# Side-chain replacements in a minibinder against an ErfK/YbiS/YcfS/YnhG family protein

The target was an ErfK/YbiS/YcfS/YnhG family protein from Thermomonosporaceae.

Target sequence: MTERSRRPRPAAVRPKRHVRRWRAVRAGAAALAAVTVLATGGCGSGGGSGGGSGGEQRPQAEPSVAVDLAKLPRATTFTTLRGLPQDPAPSAATDGTVVRPNAALPVSAQPGGPPVAALPDRQLDGPTWVPVVETRGEWLRVLLPSRPNGVTGWIRRDESALTVAHTPYLVTVDRQERRLTLLRSGRQVGSWTVAVGADETPTPAGRTFLLALLKPSHATYGPLVIPVGAHSQTLETFGGGPGTVAFHGWRDASVFGKAVTHGCIRVPDEALDRLSKVPLGTPVLVT

Starting binder sequence: MEEFELDEDDLVEIYETKDHYYEFYYNEEKDVFVVVRLRKDGEVVGLAEMDYGQALLFLLALKRQ

Structure prediction before any mutation:
């Protein structure tokens, strides 16, 4: 973020101007900040069409085949995924299990099924950590950070291919009370009044998770942005932009307690600092 | 297309893609971004209001395309 070129606030002197139509742009000196991340970056490439033709199967296991993951849609906050099942328990806590792929992994709609997406090991210039919401044998069902909200998929538990960790934390957001609560091992360790989405642009309800920690180069609009794995359902973006919902700060505490945002959750500085220390993949329940 | 209150002093970012320009305006008092999509000839062909976090993620999406 660069500084604004002209933002002196002689509040008693300069009136705001209203423009009914904007004009063709002049290059400004200000910019949104570059993202700073915890680890080395990579980026997802789009481009997947469905896998090979289906047909009557022989009794051999389909998932043993060398699937070209580069041809599958990648499960990032920028992607809409199709053919994957919805979260079976969108209001429940998890057991705290979170996983990170060590390299891109196939994602299937059912345990042992053919892959339909790839879960990248990194996104937003950091490691991809996702919560486990169901386990069946060697198969883990994980929340994904893609559209539609609540989308899940199955990955194989393979100690060489993914890292398993545990978070003791749960984050809750009560939209009616405008309240963020941080729990550790089932006990409240913080609670803050926050701002949430307006009725027309609501913060989406459901179970999501802390996706990334972004530190813009300039803190003009806040020092941290913490996207979650959920998206505004009312924001149309040009060319398929994500509408990703995030926690971020705001300097004027008068907004806390109001339903005024376009879906993001504005939080006090203390809450933002506390959330920045919570493991990625930690569940967030929005009610 | 609805009319919007846009102040040239609120322009904070311009990003060019192959087919469009995107202008990001920030109203500090309301904490809202207005993102405008323009054709290369300057005609407005889209407009969206966003939170700061949404605008940041949208800019990141544009940069990865």
């Amino acid at each position: 973020m660069t500084e604004r070129s002209r933002r002196p606030r002689p509040a008693a002197v300069r009136p705001k101007r209203h423009v009914r139509r904007w004009r063709a742009v002049r290059a400004g000196a200000a910019a949104l900040a570059a993202v700073t991340v915890l680890a080395t970056g990579g980026c997802g490439s789009g481009g997947g069409s469905g896998g090979g033709s289906g047909g009557e199967q022989r009794p051999q296991a389909e998932p043993s085949v060398a699937v070209d993951l580069a041809k599958l849609p990648r499960a990032t906050t920028f992607t809409t995924l199709r053919g994957l099942p919805q979260d079976p328990a969108p209001s429940a806590a998890t057991d705290g299990t979170v996983v990170r792929p060590n390299a891109a992994l196939p994602v299937s709609a059912q345990p042992g099924g053919p892959p339909v997406a790839a879960l990248p090991d990194r996104q937003l210039d950091g490691p991809t950590w996702v919560p486990v919401v169901e386990t069946r044998g060697e198969w883990l069902r994980v929340l994904l950070p893609s559209r539609p909200n609540g989308v899940t998929g199955w990955i194989r538990r393979d100690e060489s291919a993914l890292t398993v960790a545990h978070t003791p934390y749960l984050v809750t957001v009560d939209r009616q009370e405008r309240r963020l609560t941080l729990l550790r091992s089932g006990r409240q360790v913080g609670s803050w009044t926050v701002a949430v989405g307006a009725d027309e642009t609501p913060t989406p309800a459901g179970r999501t998770f802390l996706l990334a920690l972004l530190k813009p180069s300039h803190a003009t609009y806040g020092p941290l942005v913490i996207p979650v794995g959920a998206h505004s359902q009312t924001l149309e973006t040009f060319g398929g932009g994500p509408g990703t919902v995030a926690f971020h700060g705001w300097r004027d505490a008068s907004v806390f307690g109001k339903a005024v945002t376009h879906g993001c959750i504005r939080v006090p500085d203390e809450a933002l600092d506390r959330l920045s220390k919570v493991p990625l993949g930690t569940p967030v329940l929005v009610t | 297309m609805e009319e919007f209150e846009l102040d040239e002093d609120d322009l904070v970012e311009i990003y060019e893609t192959k087919d469009h320009y995107y202008e990001f305006y920030y109203n500090e008092e309301k904490d809202v971004f207005v993102v405008v999509r323009l054709r290369k000839d300057g005609e407005v062909v889209g407009l969206a209001e966003m939170d700061y976090g949404q605008a940041l993620l949208f800019l990141l999406a544009l940069k990865r395309q």

All structures and outcomes here were predicted by a model rather than measured, so real binding may differ.

## 1. E5D

Replacing E5 in the binder's first strand with aspartate left predicted binding essentially unchanged. The glutamate had hydrogen-bonded to target H18, whereas the shorter aspartate only grazed target P15 in a shifted pose. That hydrogen bond therefore seemed dispensable, and the starting design remained the current lead.

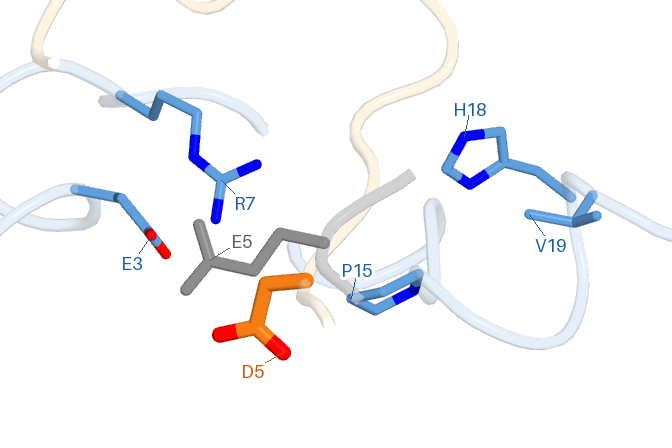
Binder E5D, with the old side chain in gray, the new one in orange, and target residues including P15, H18 and V19 in blue. In every panel, a dashed line is a polar contact in that particular model; the text counts only contacts that most of the models share.

## 2. L56Y

L56Y, in the binder's helix, was predicted to improve binding. Leucine had rested against target V225; as the pose adjusted, tyrosine lay against target L214, P216 and Y221. Its broad ring probably covered this nonpolar and aromatic patch better than leucine could. The variant became the current lead.

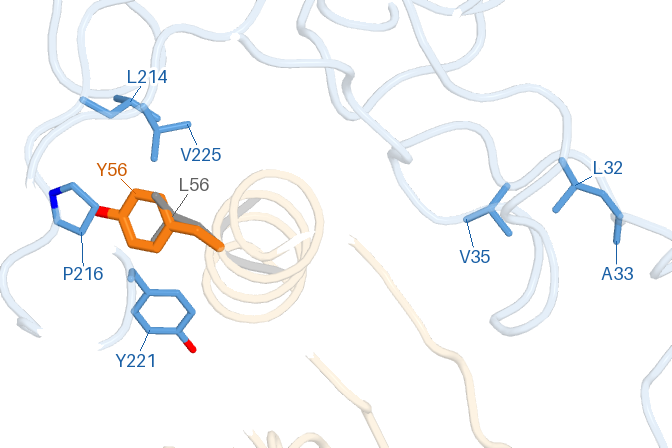
Binder L56Y, with target residues including L214, P216, Y221 and V225.

## 3. D9E

The loop replacement D9E made no appreciable difference to predicted binding and was not kept. Neither acid made lasting contact with the target. The pose moved and binder E5 lost a salt bridge to target R21, suggesting that this pairing was not essential.

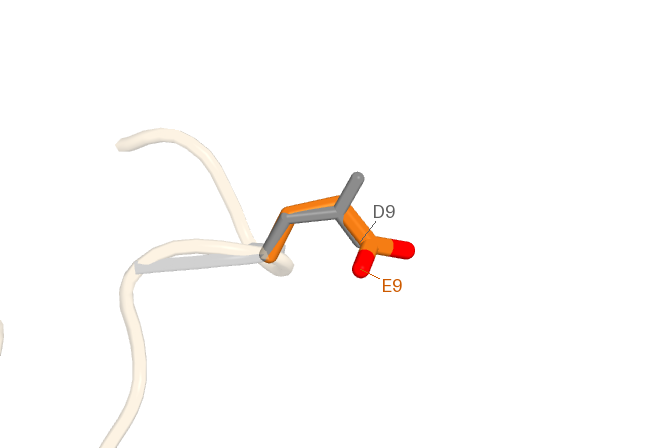
Binder D9E, with the old binder overlaid on the new pose and no target residue near enough to draw.

## 4. E5K

Predicted binding was reduced by E5K, and the replacement was discarded. In the current lead, binder E5 touched target V19 and formed the salt bridge to R21. Lysine instead lay against target W22, and the repositioned strand gained backbone hydrogen bonds to target R23, V25 and A27, while binder Y22 lost contact with target F238.

Since aspartate had been tolerated, a positive charge beside this arginine-rich target segment may have been the problem. The added hydrogen bonds did not guarantee a better design.

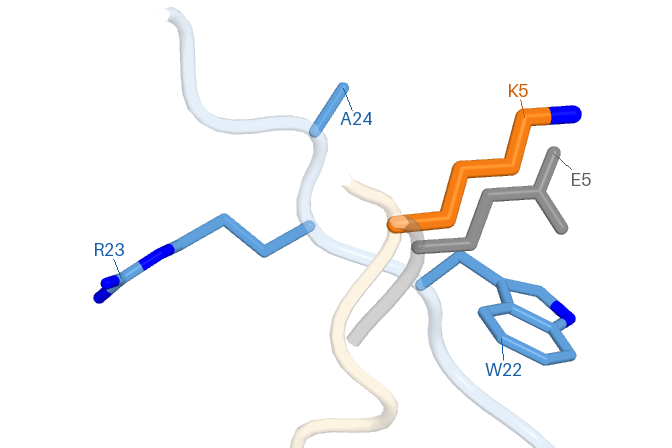
Binder E5K beside target W22, R23 and A24, with the old binder overlaid on the new pose.

## 5. V44L

With V44L, in a binder loop, predicted binding stayed about the same. Valine and leucine both leaned on target W22, so the extra carbon apparently added little to an existing hydrophobic contact. The current lead kept valine.

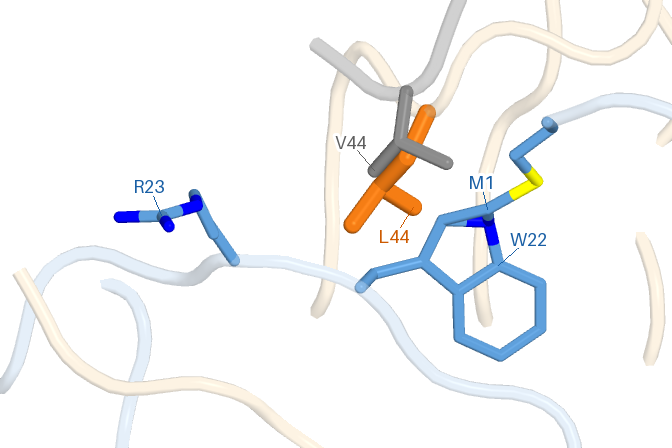
Binder V44L with target M1, W22 and R23.

## 6. Y56F

Removing the hydroxyl at binder position 56 through Y56F was predicted to impair binding. Phenylalanine still met target L214 and P216, but in the altered pose it touched V225 instead of Y221. Both leucine and phenylalanine thus missed target Y221 and fared worse than tyrosine. The hydroxyl may have helped position the ring, although no hydrogen bond was identified for it. Binder Y56 was retained.

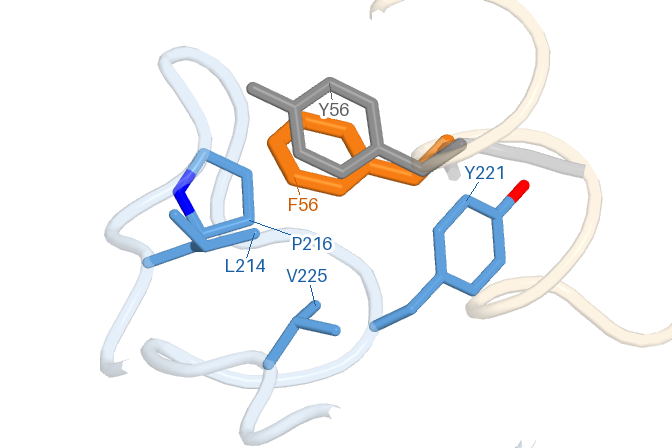
Binder Y56F among target L214, P216, Y221 and V225.

## 7. M50Y

M50Y, in the binder strand just before the helix, reduced predicted binding and was dropped. Methionine had nestled against target L235, whereas tyrosine only brushed target F238, and the binder shifted. A rigid, bulky ring probably could not settle where the flexible methionine had fitted.

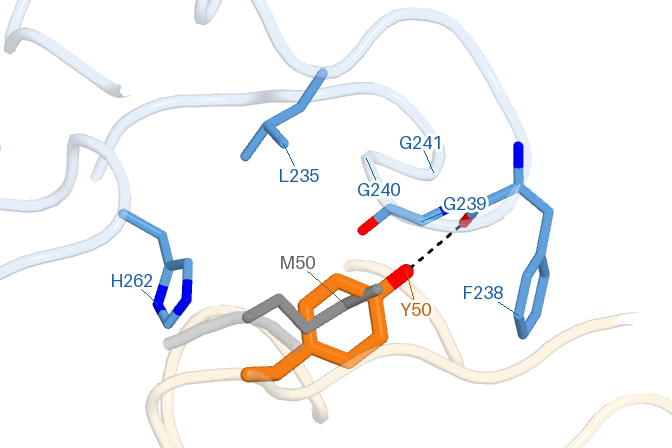
Binder M50Y, with target residues including L235, F238 and H262.

## 8. E13S

Predicted binding also fell with E13S, in the binder's second strand. Glutamate had made only marginal contact with target H218 and Y221, and serine had no consistent partner. The pose changed, but such faint contacts did not explain the loss. The current lead kept E13.

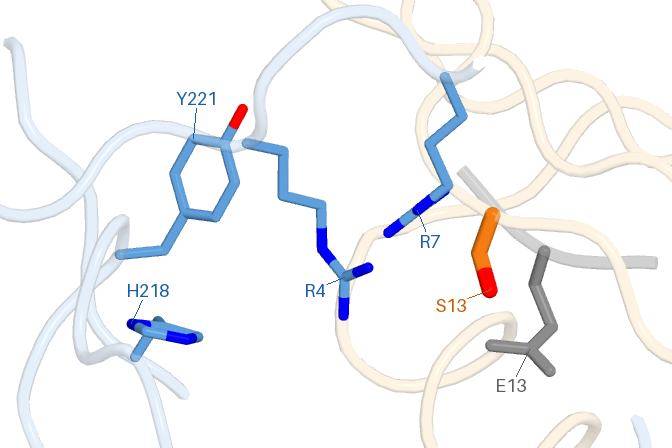
Binder E13S with target R4, R7, H218 and Y221.

## 9. L57V

The helix replacement L57V improved predicted binding. Leucine had contacted target L124, L214, P227 and T244; valine kept P227 and T244 and exchanged the others for F78. In the shifted pose, binder L60 picked up contact with target L214.

Valine generally favors helices less than leucine does, so the gain plausibly came from fit, with a smaller side chain letting the helix settle differently. This design, carrying L56Y and L57V, became the current lead.

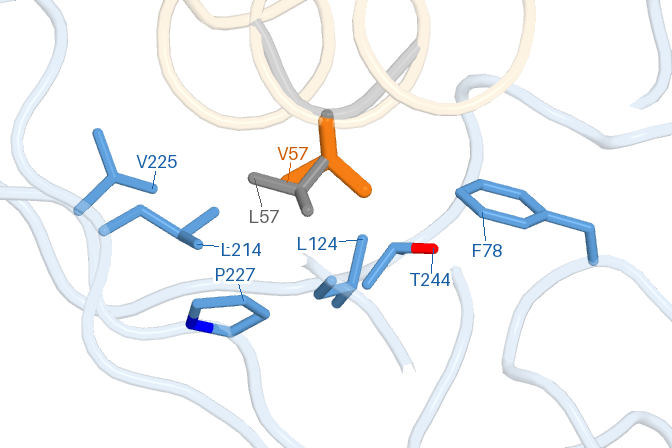
Binder L57V near target F78, L124, L214, P227 and T244, with the old binder overlaid on the new pose.

## 10. A48E

A48E, in the binder's fifth strand, was predicted to impair binding and was not carried forward. Alanine had sat against target T237. Glutamate hydrogen-bonded to that residue and reached target L235 and F238, while elsewhere binder R64 lost its salt bridge to target D125. That loss, or the cost of stripping water from a charge beside nonpolar side chains, may have outweighed the new contacts.

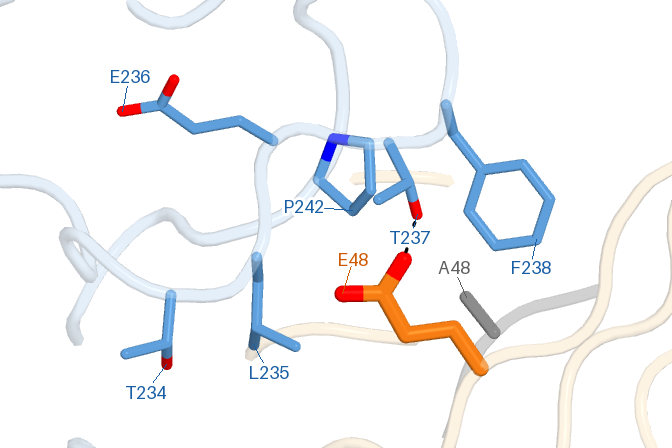
Binder A48E, with target residues including L235, T237 and F238.

## 11. E3W

Little changed in predicted binding when E3W was introduced into the binder's first strand. Glutamate had formed a salt bridge with target R21 and touched W22, while tryptophan found no stable partner. As in trial 3, a salt bridge to this segment appeared expendable. The current lead stayed as it was.

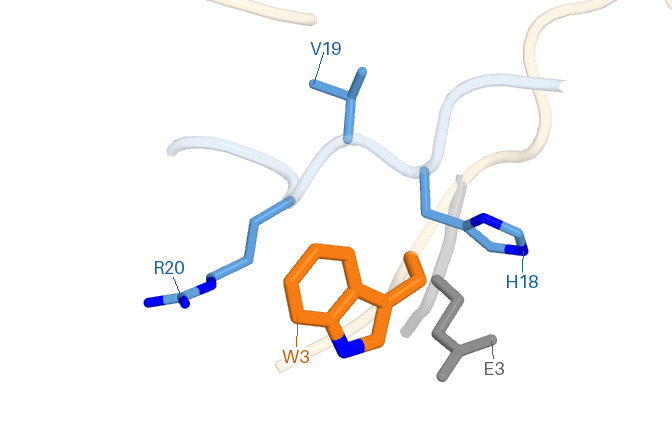
Binder E3W with target H18, V19 and R20, the old binder overlaid on the new pose.

## 12. A61G

A61G, late in the binder's helix, was about neutral for predicted binding. Alanine's methyl group had rested on target F78, which glycine scarcely reached. This small contact seemed to contribute little, but its removal brought no gain, so alanine stayed.

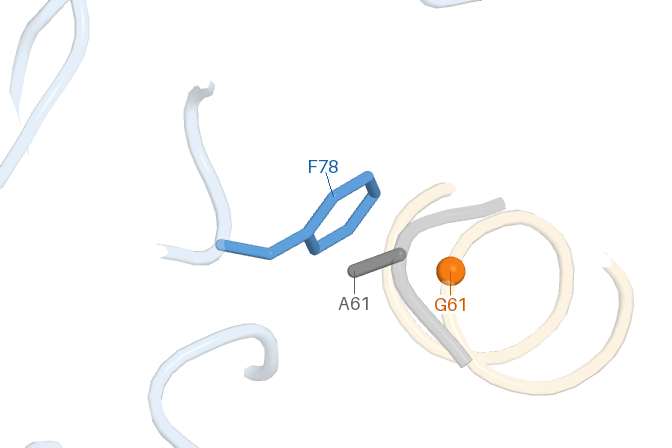
Binder A61G beside target F78.

## 13. D31Q

Predicted binding held steady with D31Q, in the binder's fourth strand. Aspartate had lain against target W250 and formed salt bridges with R251 and R266. Glutamine kept the W250 contact and hydrogen-bonded to target W250 and D252, with a backbone hydrogen bond to R266. One set of polar interactions may have compensated for the other. The replacement was not adopted.

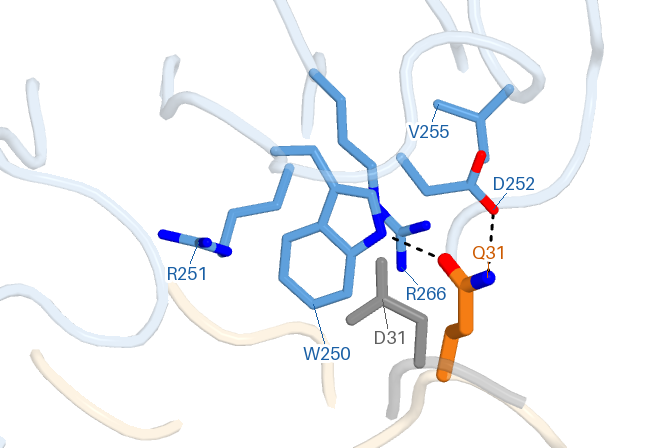
Binder D31Q, with target residues including W250, R251, D252 and R266.

## 14. L38F

L38F, further along the same strand, left predicted binding effectively unchanged. Neither leucine nor phenylalanine engaged the target consistently, and contacts gained elsewhere as the pose moved brought no evident benefit. The current lead kept leucine.

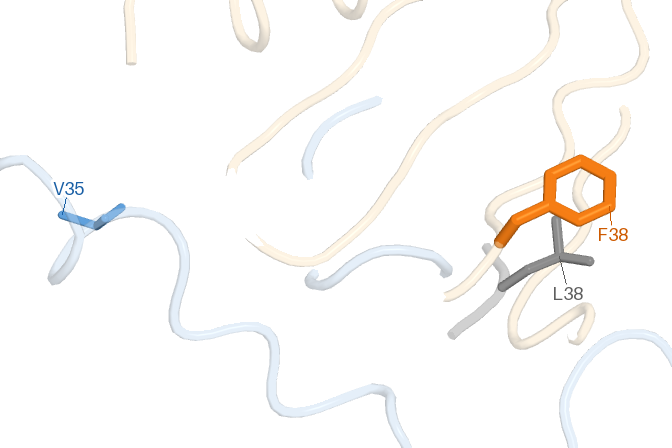
Binder L38F with target V35.

## What this target wants from a binder

The best design combined L56Y and L57V. Its predicted binding was far better than that of the starting design, and its interface was modelled with confidence.

Final binder sequence: MEEFELDEDDLVEIYETKDHYYEFYYNEEKDVFVVVRLRKDGEVVGLAEMDYGQAYVFLLALKRQ

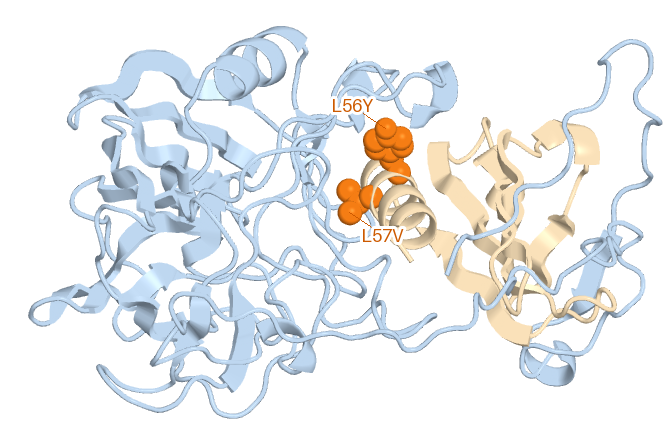
The final complex, with the target in pale blue, the binder in pale orange and the side chains that differ from the start as orange spheres.

The predictions favored a closely fitted binder helix, with tyrosine at position 56 against target L214, P216 and Y221, and a compact valine at 57 against target F78, P227 and T244. In the binder's strands, they preferred small alanine at 48, flexible methionine at 50, an acid at 5 and, for unclear reasons, glutamate at 13.

Other binder residues helped carry the modelled interface, although their importance went untested. Acidic D51 paired with target R266 and hydrogen-bonded to the backbone of target H262, G263 and C264. Binder Y52 and Q54 added hydrogen bonds nearby, while the binder's aromatic Y22 and F58 met target F238.

The predictions disfavored lysine at binder position 5, serine at 13, glutamate at 48, tyrosine at 50 and loss of the hydroxyl at 56. They tolerated the replacements tried at 3, 9, 31, 38, 44 and 61 without rewarding them. Overall, they favored matching each side chain's size and polarity to its site over simply adding bulk or contacts.